Biochemist: A loop phenylalanine stands out at this site on a DUF2760 domain-containing protein from Planctomycetia.

The target sequence is: MSLGTAFRAFFGSLFNSEVSERVRAALDDEPSPAKIEATPPAPAPPKPPVRSDAIALLATLQREARLVDLIQEKLDSFSDAQVGAAARSCLQQSAATLDRIVGLKPMVEGSEGQSITVPEDASAAAYQWIGEGSGNQGQLVHHGWHATRLDLPEWTGQDADARVVAPAQVKR

The starting minibinder is: SLEERERALVRLARETEDTMDATEGIDDPALRRHNLAMLNAILGYADANGINNPALAMKVLSLMRRLQQ

How do they meet?

Structural biologist: The binder's third helix lies against that residue, Phe78, while its second helix meets target Gln82, Ala85 and Arg88. Every structure and outcome here comes from computational prediction of the interface, not from measurement.

Biochemist: What do the binder edits N52D and L61F do?

Structural biologist: Loop residue Asn52 hydrogen-bonds to target Ser89, and third-helix Leu61 rests against target Phe78 and Ala86. Predicted affinity decreases sharply. No reliable pose emerges; the larger ring may not fit, but either edit could be responsible.

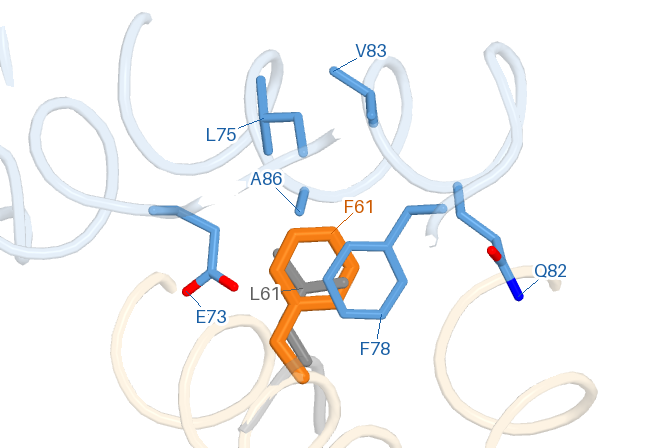
L61F, with the old side chain gray, the new one orange, and target residues including Phe78 and Ala86 blue. Throughout, dashed lines are the polar contacts of just the one model drawn; a bond that most other predictions lack is treated as absent in the text.

Biochemist: And N53Q with A57F?

Structural biologist: Asn53, in the loop, hydrogen-bonds through its backbone to target Ser89; third-helix Ala57 touches target Ala86. The pair is computed to be unfavorable. The backbone bond survives and Phe57 adds target Ala85 and Ser89, but binder Arg65 loses its hydrogen bond to target Ser77. Perhaps the extra bulk nudges the helix.

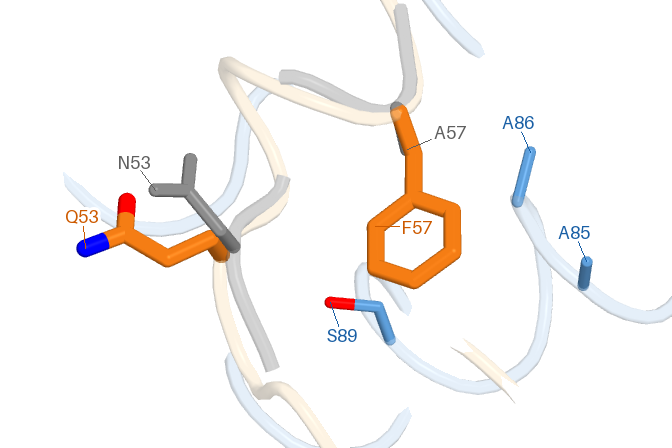
A57F and N53Q by target Ala85, Ala86 and Ser89, with the old binder overlaid on the new pose.

Biochemist: What about N52V and S62R?

Structural biologist: Asn52 bonds to target Ser89, while third-helix Ser62 has no stable partner. This variant is predicted to boost binding and becomes the template, the design that receives further edits. Val52 trades the hydrogen bond for packing against target Ser89, Gln92 and Gln93, and binder Met64 reaches target Gln82. Arg62 stays unengaged, suggesting that the valine matters more, though it isn't tested alone.

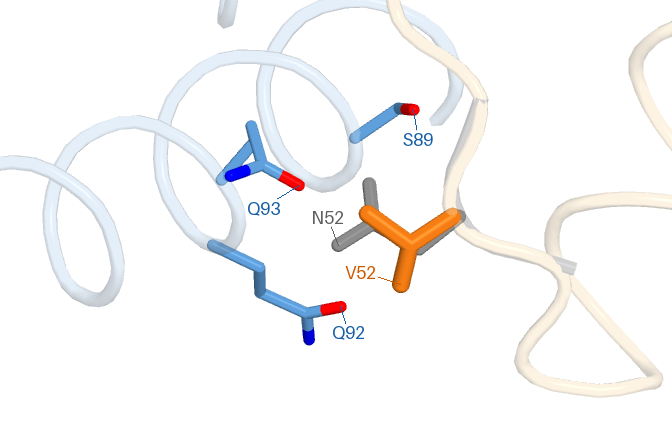
N52V beside target Ser89, Gln92 and Gln93.

Biochemist: How do D21N and L43D fare?

Structural biologist: First-helix Asp21 grazes target Lys171; second-helix Leu43 covers target Gln82, Ala85 and Ala86. The edits are predicted to be very harmful, leaving no dependable pose. Burying a charge in place of leucine is a plausible cause.

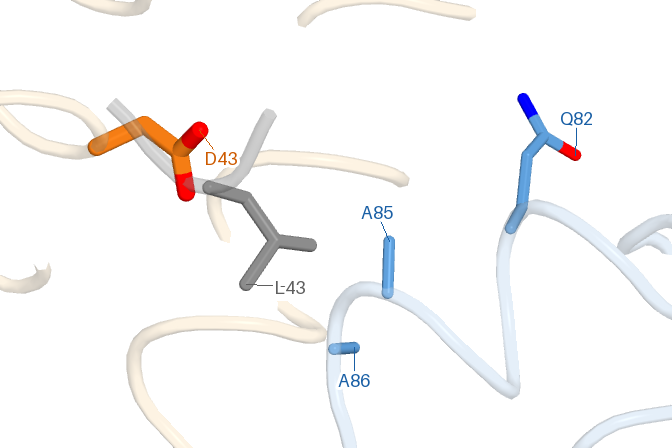
L43D near target Gln82, Ala85 and Ala86.

Biochemist: And R14D with M64I?

Structural biologist: First-helix Arg14 makes no lasting contact, and third-helix Met64 lies against target Phe78 and Gln82. Predicted affinity increases, so both edits join the template. Ile64 keeps those partners, binder Leu61 gains target Gln82, and Asp14 remains free. The branched side chain may fit more snugly, although the charge reversal could contribute.

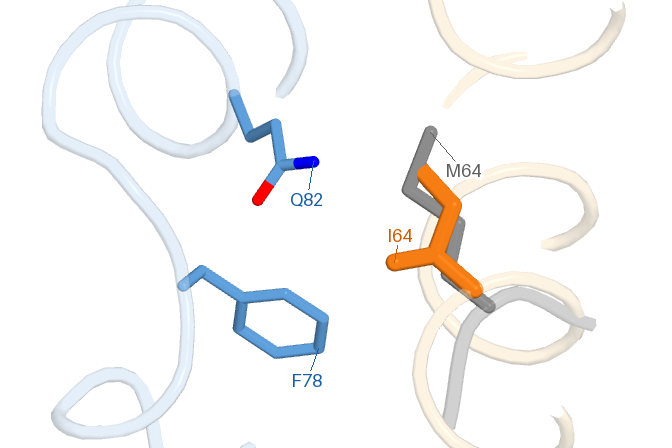
M64I beside target Phe78 and Gln82.

Biochemist: What happens with L61Q and R65K?

Structural biologist: Leu61 touches target Phe78, Gln82 and Ala86. Third-helix Arg65 forms a salt bridge with target Glu73, hydrogen-bonds to the target's Lys74 backbone, and leans on Lys74 and Phe78. The variant is computed to be strongly unfavorable, with no trustworthy pose. Glutamine probably suits this nonpolar patch poorly, and lysine keeps the charge but lacks arginine's broad hydrogen-bonding head.

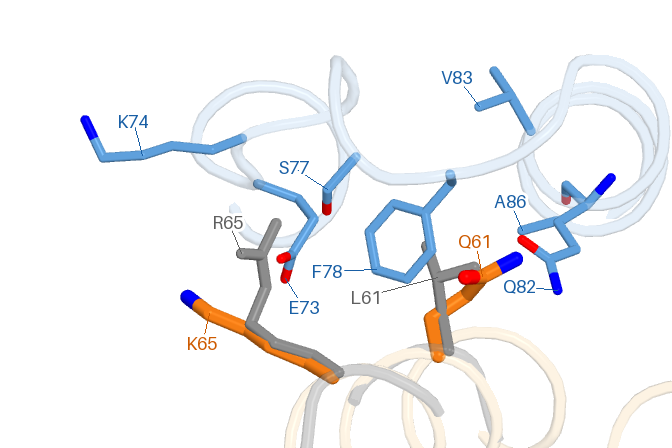
L61Q and R65K overlaid on the earlier pose, near target Glu73, Lys74, Phe78 and Ala86.

Biochemist: What about N40D and G44M, in the second helix?

Structural biologist: Asn40 hydrogen-bonds to target Gln82; Gly44 has no regular contact. These edits are predicted to be helpful and enter the template. Asp40 keeps the bond, and Met44 settles against target Ala81 and Gln82. Binder Met58 gains target Glu73, while binder Leu61 and Ile64 release Gln82. Methionine plausibly fills empty space and favors a helix more than glycine does, though the credit belongs to the pair.

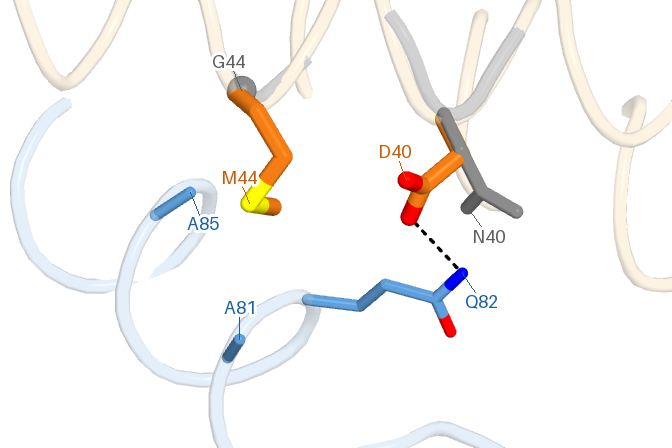
G44M and N40D by target Ala81, Gln82 and Ala85, with the old binder overlaid on the new pose.

Biochemist: And D47L with R62K?

Structural biologist: Second-helix Asp47 contacts target Ala85 and forms a salt bridge with target Arg88; Arg62 is unpartnered. This is predicted to diminish binding greatly. Leu47 keeps both neighbors but loses the bridge, and binder Leu43 slips off Ala85. Lys62 forms a new bridge to target Asp69, which apparently cannot compensate.

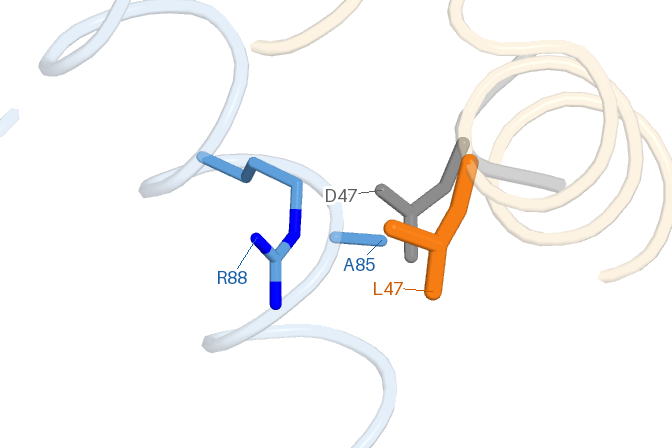
D47L beside target Ala85 and Arg88.

Biochemist: What do D47E and M58N give?

Structural biologist: Asp47 pairs with target Arg88, and third-helix Met58 spans target Arg66, Asp69, Leu70, Glu73 and Cys90. Predicted affinity decreases steeply. Glu47 preserves the salt bridge, but Asn58 reaches only Arg66 and Asp69, and the binder shifts. Losing methionine's long, nonpolar side chain seems the likelier cause.

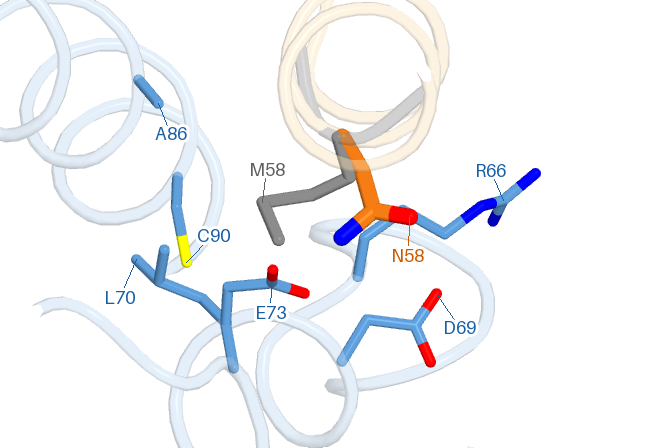
M58N among target residues including Arg66, Asp69, Leu70 and Cys90.

Biochemist: How about A48D and L67G?

Structural biologist: Neither second-helix Ala48 nor third-helix Leu67 consistently touches the target. The pair is predicted to be harmless, without a gain, so the template stays. The replacements also lack partners, which probably explains the tolerance.

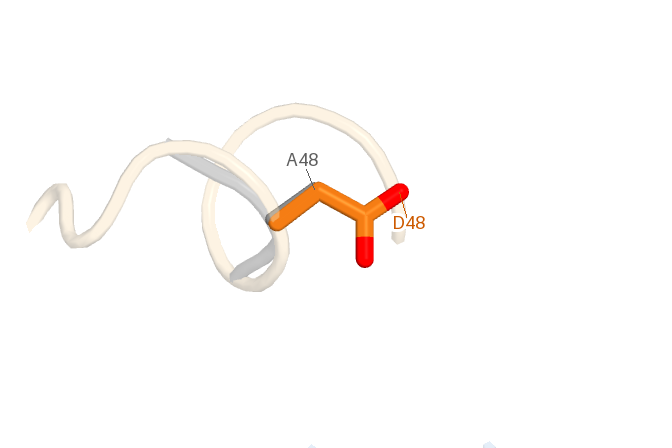
A48D, with no target residue close enough to draw.

Biochemist: And R5I with A30E?

Structural biologist: First-helix Arg5 and second-helix Ala30 have no persistent target contacts. Predicted affinity is essentially unchanged, and the template is retained. Neither new residue engages the target; binder Met58 loses target Glu73, seemingly a dispensable contact.

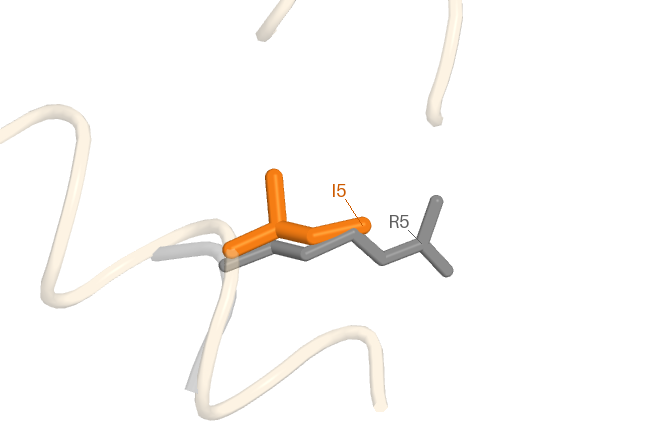
R5I, with no target residue within drawing range.

Biochemist: What about A57Y and L61P?

Structural biologist: Both original residues touch target Ala86, and Leu61 also meets target Phe78. The combination is computed to be highly unfavorable. It yields no credible pose, but proline likely disrupts the helix, and tyrosine may crowd the interface.

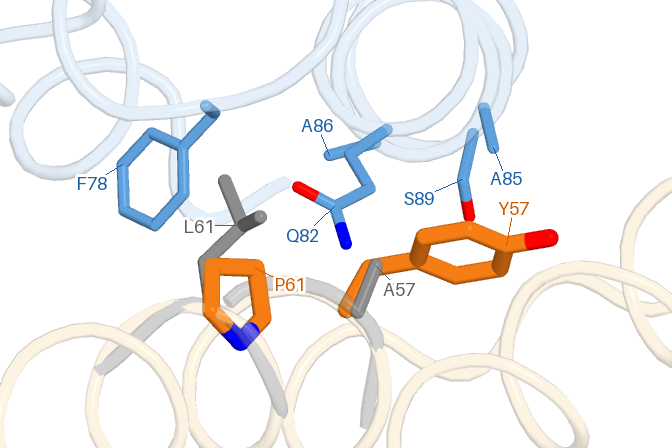
L61P and A57Y overlaid on the earlier pose, near target Phe78, Ala86 and Ser89.

Biochemist: And I64E with R65A?

Structural biologist: Ile64 and Arg65 both rest on target Phe78, with Arg65 also holding target Glu73 and Lys74. A large decrease in affinity is predicted, and the binder cannot be placed reliably. Removing the salt bridge while putting an acid beside the aromatic ring could explain it.

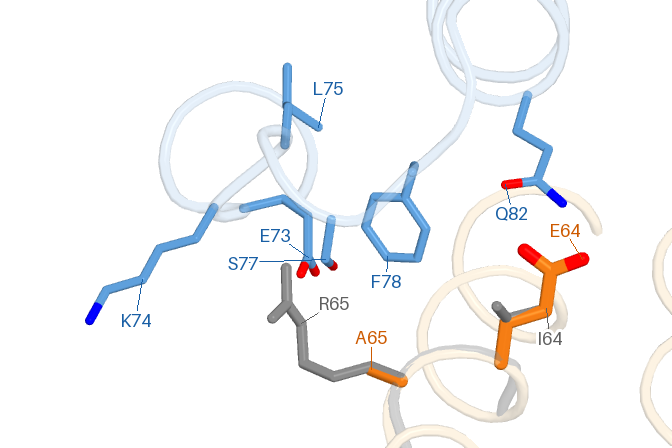
R65A and I64E overlaid on the earlier pose, near target Glu73, Lys74 and Phe78.

Biochemist: How do L43Y and L61I fare?

Structural biologist: Leu43 contacts target Gln82 and Ala85; Leu61 contacts target Phe78 and Ala86. This variant is predicted to be severely harmful. Its pose is too uncertain for contacts to explain why, though shape may matter as much as hydrophobicity here.

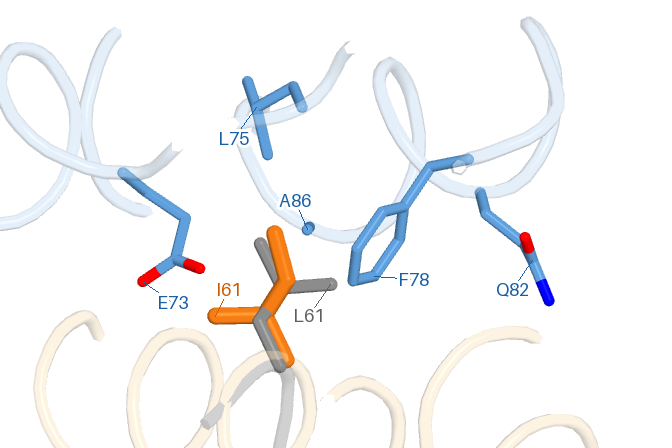
L61I among target residues including Phe78, Gln82 and Ala86.

Biochemist: What happens with P54I and R65M?

Structural biologist: Pro54, starting the third helix, nestles among target Ala65, Arg66, Cys90 and Gln93; binder Arg65 engages target Glu73, Lys74 and Phe78. The edits are predicted to diminish binding drastically, and no convincing pose results. Methionine cannot form the salt bridge, and losing proline may loosen the helix's start.

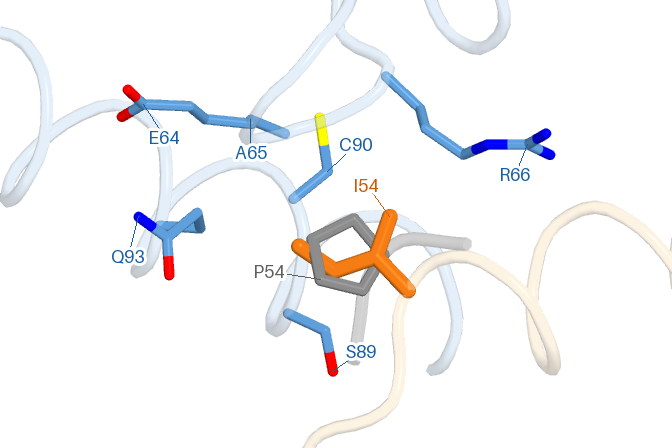
P54I among target residues including Ala65, Arg66, Cys90 and Gln93.

Biochemist: And P54V with M58Q?

Structural biologist: Pro54 occupies that same niche, beside Met58's patch around target Leu70 and Cys90. The pair is computed to be very unfavorable. Val54 exchanges target Cys90 for Ser89, Gln58 retains only target Arg66, and binder Val52, Asn53 and Ala57 each lose some grip. This region seems to pack as a unit.

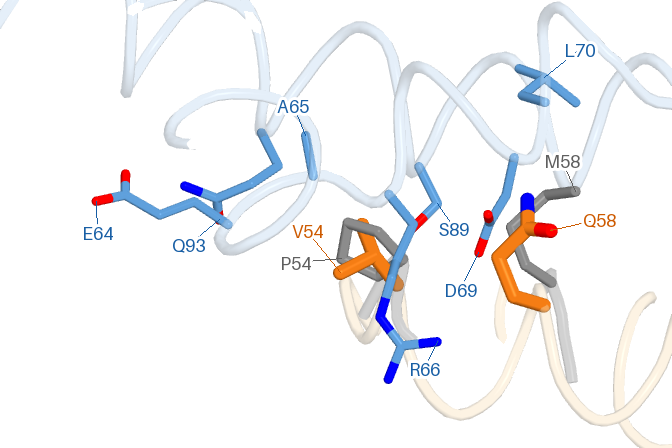
P54V and M58Q near target Ala65, Arg66, Leu70, Ser89 and Gln93.

Biochemist: Which design comes out best overall?

Structural biologist: The template carrying R14D, N40D, G44M, N52V, S62R and M64I. Its predicted affinity increases greatly over the start, and its interface is modelled with confidence.

Its sequence is: SLEERERALVRLADETEDTMDATEGIDDPALRRHNLAMLDAILMYADANGIVNPALAMKVLRLIRRLQQ

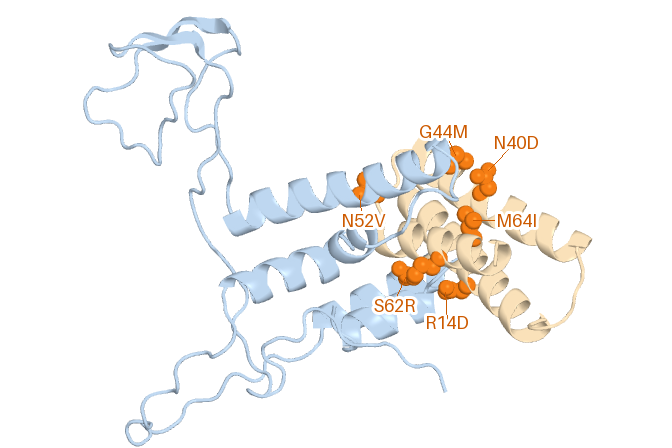
The final complex, with the target pale blue, the binder pale orange, and side chains that differ from the start as orange spheres.

Biochemist: So what does this target want from a binder?

Structural biologist: The predictions favor a closely fitted nonpolar face: binder Pro54 and Met58 by target Cys90, a small residue at 57 over target Ala86, Leu61 and Ile64 against target Phe78, and Leu43 on target Ala85. They also favor extending that packing with binder Met44 and Val52. Around it, they favor an acid at 47 facing target Arg88, arginine at 65 facing target Glu73, and a hydrogen-bonding residue at 40 for target Gln82.

Because the edits come in pairs, these individual preferences remain inferences. They argue against polar replacements at binder positions 43, 58, 61 and 64, aromatic rings at 43, 57 and 61, proline within the third helix, and giving up the salt bridge at 47 or 65.